# Design review: a minibinder against a Streptosporangium hydrolase

## The starting design and how it sits

The starting design is a 67-residue minibinder that lays a strand alongside a strand of its target, an alpha/beta fold hydrolase from Streptosporangium. All structures here are computer models, and every binding effect is predicted from them rather than measured.

Target sequence, possibly a single domain: MADVAAVVDEVGLHRPVIVGHSLGGMVAALWAGEHPECPLAVNLDGHGNPTRPGQFLGLDEASAARACREMTLFLGEMGQGLPASLVQVMREVDALDLFAAYRAALCPLLVVSGDGMAFSGMFPEHLVSAWEAYCAWLRHELKAAARESSLVREASLPTGHDPHLEDPEALLRLLVGHLGQLNQEERSG

Starting binder: MSLLSAKIIEIEDKGETYPILSIVPPGYMEIASKRATSPLAKAFGEPKNYRIVIDDDGNISVYELDN

Backbone model:
């Protein structure tokens, strides 16, 4: 957060829109909770990885526990070879109550979800359904946060993790649609 | 430790200009620049500053900004 504020000051941006992708998207969500003056913060498919069985929607207790164990083991193996500092940040991100952070927003916050990467070859076949259950949980919790706070808005695009590369025009139209609406409200006030 | 990379995008639409600070994981812009295949995708993904202009007809133009 301090690094983002320093960049804003250094380049002289006045009330910038904050758009973050992946880890940057989670930073944008936290920015919204600290900066009521921000006209819009946008989280592009930023979320942690699953850490507990309750995050696997639609599974019975035994299946959720197994999905959680196997998924966290797989993701831990994928993280081997990464710098220790990055691994620590990822653990802190995974532990963050993301949806409490969304509900704490003090400025408009748009959360854009991709469809997940469940079957594309990122996951072994036996973990695809577990990842889909996690993505379903993420969507369920996001919709709840959007119902609980008028500042939290959600959108989904039929893309993978990188909506800004895979369907940049759809993203652009989402952004200008929200910015135009917010700008019109500011003039009328 | 630097956890993030940032760049500026300006969007001009209906006579308004919106300054955007785009924030991504470290090293991501270099990887994304190889995957971005259209001018608009490059504006979002490359480690350069861009202006995106939507004209009155809805046409999108992309301009690289000077540093």
């Amino acid at each position: 957060m301090a690094d983002v504020a320093a960049v804003v000051d250094e380049v002289g941006l006045h009330r910038p829109v904050i758009v973050g992708h992946s880890l940057g998207g989670m930073v944008a969500a936290l920015w919204a909770g600290e900066h009521p003056e921000c006209p819009l913060a946008v989280n592009l498919d930023g979320h942690g990885n699953p850490t507990r069985p309750g995050q696997f929607l639609g599974l019975d207790e035994a299946s959720a526990a197994r999905a959680c164990r196997e998924m966290t083991l797989f993701l831990g193996e994928m993280g081997q070879g990464l710098p220790a500092s990055l691994v620590q940040v990822m653990r802190e991100v995974d532990a963050l109550d993301l949806f409490a952070a969304y509900r704490a927003a003090l400025c408009p916050l748009l959360v854009v979800s991709g469809d997940g990467m469940a079957f594309s070859g990122m996951f072994p076949e036996h973990l695809v359904s577990a990842w889909e259950a996690y993505c379903a949980w993420l969507r369920h919790e996001l919709k709840a946060a959007a119902r609980e706070s008028s500042l939290v808005r959600e959108a989904s695009l039929p893309t993978g993790h990188d909506p800004h590369l895979e369907d940049p025009e759809a993203l652009l139209r989402l952004l200008v649609g929200h910015l135009g609406q917010l700008n019109q409200e500011e003039r009328s006030g | 430790m630097s956890l993030l990379s940032a760049k500026i995008i300006e969007i001009e639409d209906k006579g308004e200009t919106y300054p955007i600070l785009s924030i991504v994981p470290p090293g991501y812009m270099e990887i994304a620049s190889k995957r971005a295949t259209s001018p608009l995708a490059k504006a979002f993904g490359e480690p350069k500053n861009y202006r995106i202009v939507i004209d009155d007809d809805g046409n999108i133009s992309v301009y690289e900004l000077d540093n």

The binder's second strand makes backbone hydrogen bonds with target Val17, Val19 and His21. Its first helix meets target Asp162 and Leu165, while its second helix and several strands gather around target Leu172.

Each mutant carries a swap in the binder and is compared with the reference, the best design so far.

## The first helix and the paired strand

Arg35Lys alters a first-helix residue that lies against target Asp162 and Leu165 and forms salt bridges with Asp162 and Glu166. It is worth a look, because it doesn't move predicted binding, and it is set aside. Lysine keeps the Asp162 bridge and the Leu165 contact, which may be enough here.

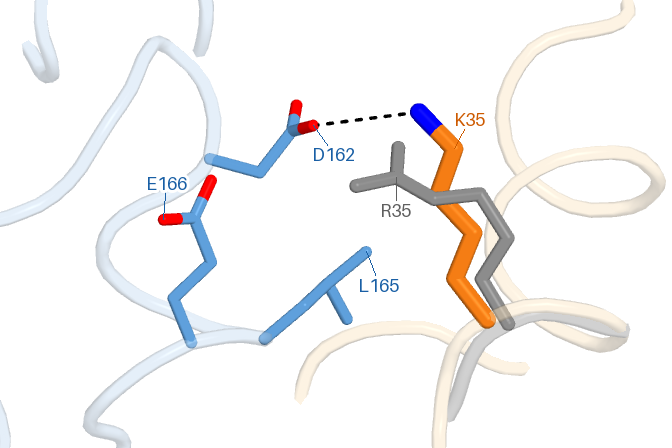
Arg35Lys beside target Asp162, Leu165 and Glu166, with the old side chain gray, the new one orange and target residues blue. In every panel, a dashed line is a polar contact in that particular model; some don't hold up in repeat predictions, and the text doesn't count them.

Leu21Val shortens a residue in the paired strand that touches target Val7 and Ile18. The predicted effect is favorable for binding, and this mutant becomes the reference. Valine rests on target Pro16 and Ile18 and keeps the backbone bonds to Val17 and Val19. Its beta-branched shape suits strands, so it may steady the pairing.

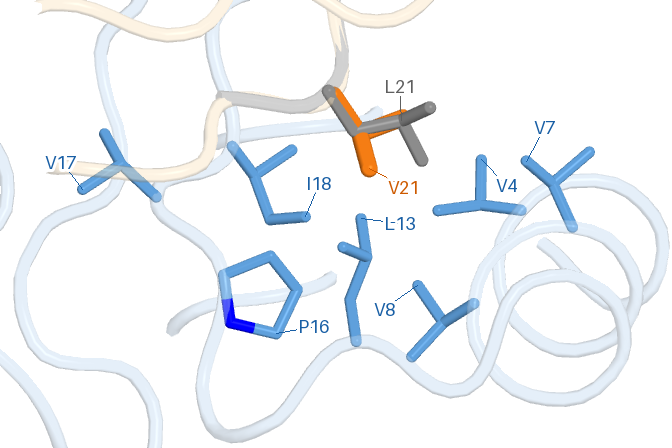
Leu21Val among target residues including Val7, Pro16, Val17 and Ile18.

Arg35Lys returns on the new reference, where arginine still bridges to target Asp162 and Glu166. Modelled affinity is retained, and arginine stays. This time lysine holds both bridges and touches target Leu165, as does binder Ala41. Either positive side chain seems to serve this acidic patch.

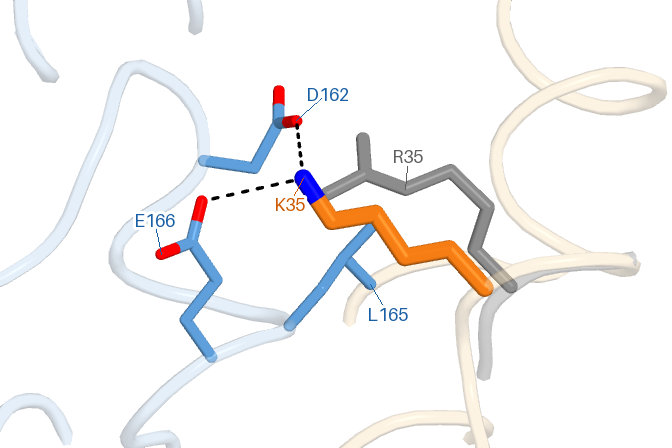
Arg35Lys with target Asp162, Leu165 and Glu166.

## The N-terminal loop and first strand

Ala6Asn puts a polar amide at a first-strand position that only grazes target Val7. What it does, basically, is leave predicted binding as it was, so the reference stands. Asparagine also just brushes Val7, suggesting that this position contributes little.

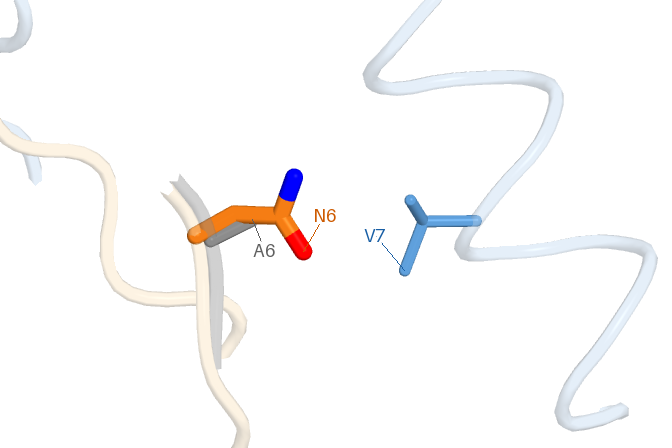
Ala6Asn near target Val7.

Leu4Phe enlarges a loop residue resting on target Leu23 and Val27. The swap merits a look in that expected binding doesn't shift, and it is not kept. The ring also reaches target Gly24 and Val89, and binder Leu3 picks up target Ser85, but binder Ile23 loses Gly24. The gains and the loss may offset each other.

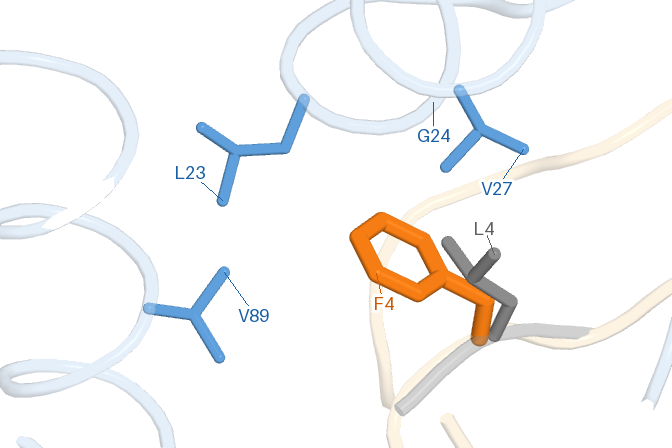
Leu4Phe with target Leu23, Gly24, Val27 and Val89.

## The patch around target Leu172

Ile11Ala trims a first-strand side chain that sits against target Leu172. The computed effect on binding is unfavorable, so isoleucine stays. Alanine makes no lasting contact with the target, probably because a methyl group cannot reach this hydrophobic helix face.

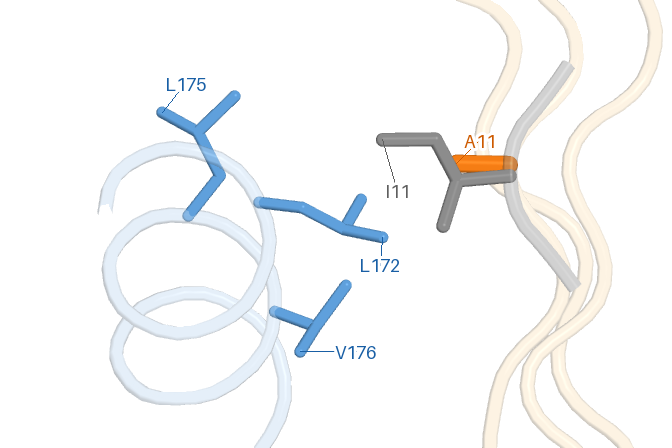
Ile11Ala with target Leu172, Leu175 and Val176.

Leu40Ala cuts back a second-helix residue that covers target Pro168, Glu169 and Leu172. Predicted affinity is diminished versus the reference, and the swap is dropped. Alanine reaches only Pro168. Binder Ala41 shifts from target Pro168 to Leu165, and target Leu172 exchanges binder Ile54 for Phe44. This rearrangement apparently cannot replace the leucine's packing.

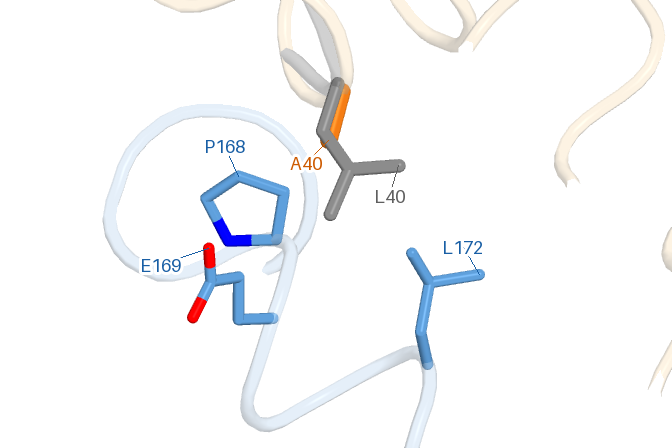
Leu40Ala with target Pro168, Glu169 and Leu172.

## The central strands

Ser22Phe places an aromatic ring in the paired strand, where serine scarcely reaches target Val19. In essence, it boosts predicted binding, and the mutant becomes the reference. Phenylalanine settles against target Val19, Leu44 and His164. It likely fills a largely nonpolar space that the small, polar serine leaves open.

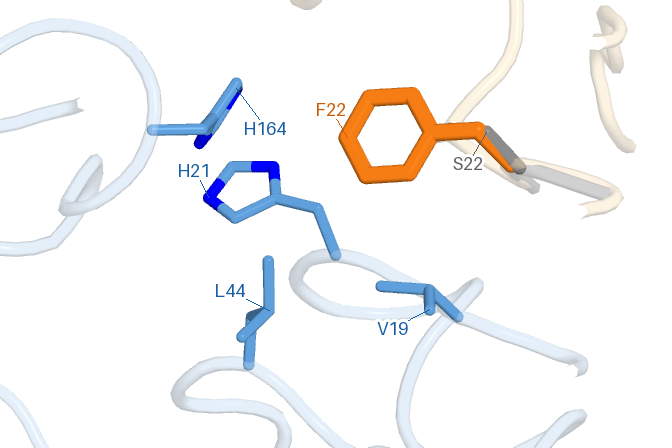
Ser22Phe with target Val19, His21, Leu44 and His164.

Ile52Val removes a carbon from a third-strand residue touching target Leu172. The modelled effect is neutral for binding, and the reference is unchanged. Valine still meets Leu172, so the extra carbon appears dispensable.

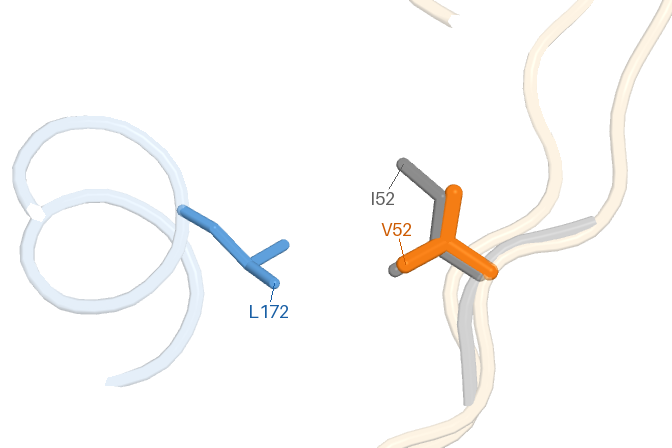
Ile52Val beside target Leu172.

Ile20Leu changes the branching of a paired-strand residue lying on target Val17 and Val19. Computed affinity holds level with the reference, which keeps isoleucine. Leucine touches the same residues, while binder Ile8 gains target Val11 and binder Tyr18 gains target Asn183. Either hydrophobic shape seems to fit.

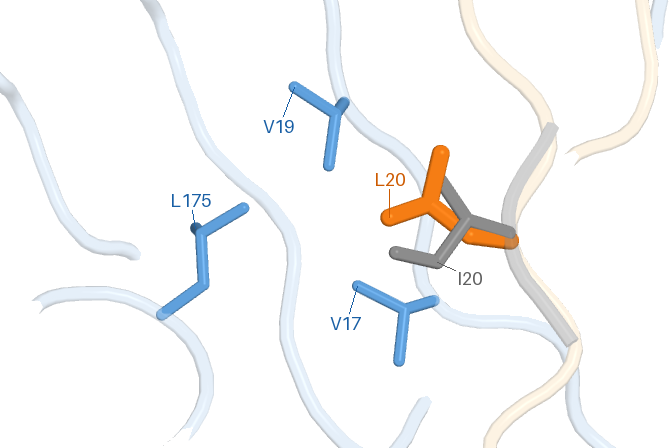
Ile20Leu with target Val17, Val19 and Leu175.

## The loops near target Leu23

Leu3Phe enlarges a loop residue in contact with target Val89. It is notable for leaving predicted binding where it is, and is not carried forward. The ring only skims target Leu23 and Val89, which suggests that close packing here matters little.

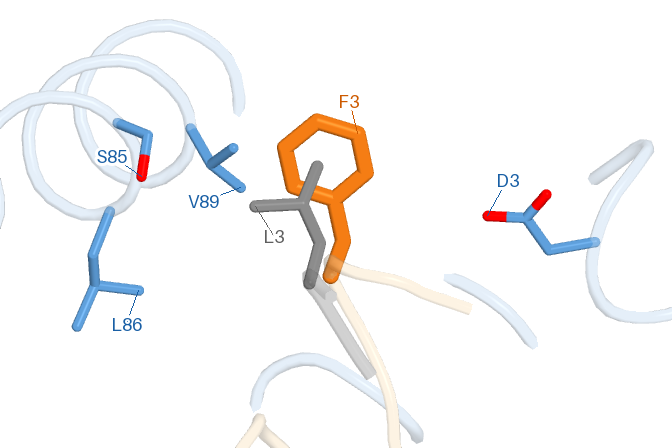
Leu3Phe with target Asp3, Ser85, Leu86 and Val89.

Pro25Asp introduces a charge just past the paired strand, where proline leans on target Ser22 and Leu23. Basically, expected binding stays as it was, and proline remains. Aspartate finds no stable partner on the target. Binder Ile23 gains target Ile18, while binder Arg35 loses target Leu165. The proline's contacts may be peripheral.

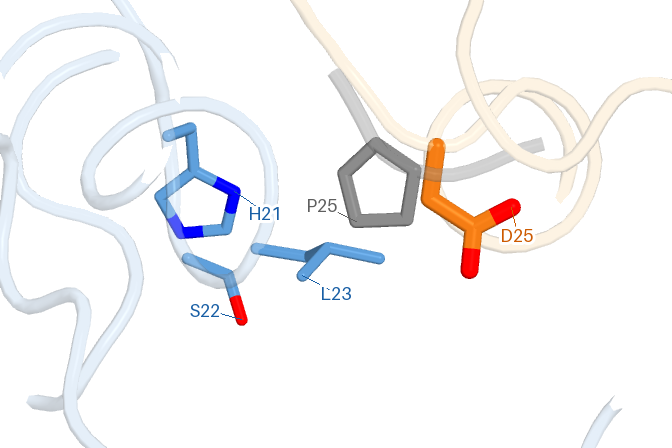
Pro25Asp with target His21, Ser22 and Leu23.

## The binder's helices and first strand

Leu40Tyr puts a larger, aromatic side chain where leucine covers target Pro168, Glu169 and Leu172. It deserves a look, because it impairs modelled binding, and leucine is kept. Tyrosine holds Pro168 and Glu169 but loses Leu172, which again exchanges binder Ile54 for Phe44. Binder Ala41 gains target Leu165, and binder Phe22 trades target Leu44 for His21. With alanine also predicted to weaken binding, the likely requirement is a shape that fits against Leu172.

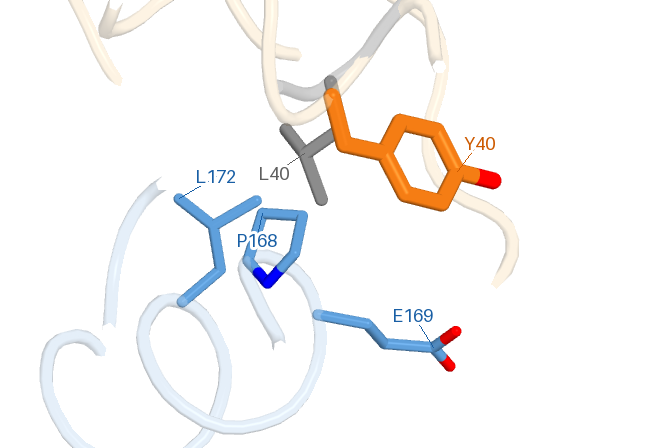
Leu40Tyr with target Pro168, Glu169 and Leu172.

Ile8Met lengthens a first-strand residue that, in the current reference, only brushes target Leu13. Its predicted effect on binding is neutral, and it is left out. Methionine and binder Pro19 both now rest on Leu13, perhaps too small a gain to outweigh the cost of ordering a flexible side chain.

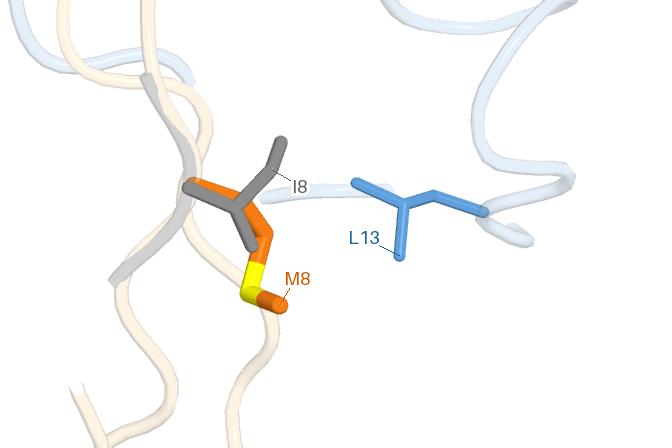
Ile8Met beside target Leu13.

Met29Phe changes a first-helix residue with no persistent target contact. Predicted affinity is improved over the reference, and the swap is carried forward. Phenylalanine makes no persistent target contact either, although binder Phe22 moves from target Leu44 to His21. That shift also occurs with Leu40Tyr, so the contacts do not explain the gain.

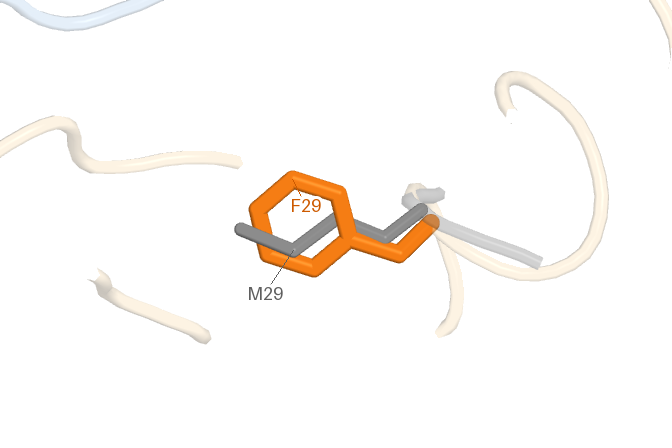
Met29Phe, with no target residue near enough to draw.

## The whole interface

The best design is Leu21Val+Ser22Phe+Met29Phe. It is predicted to bind far better than the starting design, and its interface is modelled with confidence.

Final binder: MSLLSAKIIEIEDKGETYPIVFIVPPGYFEIASKRATSPLAKAFGEPKNYRIVIDDDGNISVYELDN

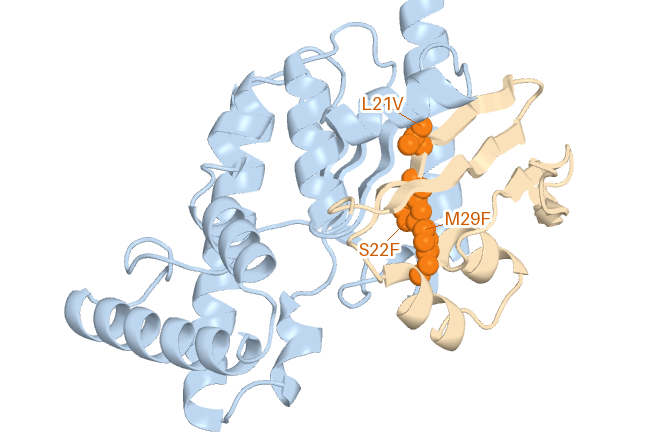
The final complex, with the target pale blue, the binder pale orange and the side chains of Leu21Val+Ser22Phe+Met29Phe as orange spheres.

The predictions favor a binder strand whose residues 19, 21 and 23 pair with the backbone of target Val17, Val19 and His21. On that strand they prefer valine to leucine at 21 and phenylalanine to serine at 22, and accept isoleucine or leucine at 20. They also favor aliphatic cover for target Leu172, especially from binder Ile11 and Leu40, with valine sufficient at 52. Binder Phe29 is preferred for reasons that remain unclear.

Arginine and lysine at binder position 35 do about equally well against target Asp162 and Glu166. The final model also has a salt bridge from binder Glu16 to target Arg187, hydrogen bonds from binder Tyr18 and Tyr28, and hydrophobic packing from binder Phe44, Ile54 and Ile60, though no mutant tests these.

The swaps tried at binder positions 3, 4, 6, 8 and 25 bring no predicted benefit, even where they add contacts. The predictions argue against swaps that give up a side chain's hold on target Leu172, whether by shrinking binder position 11 or 40 to alanine or by placing tyrosine at 40.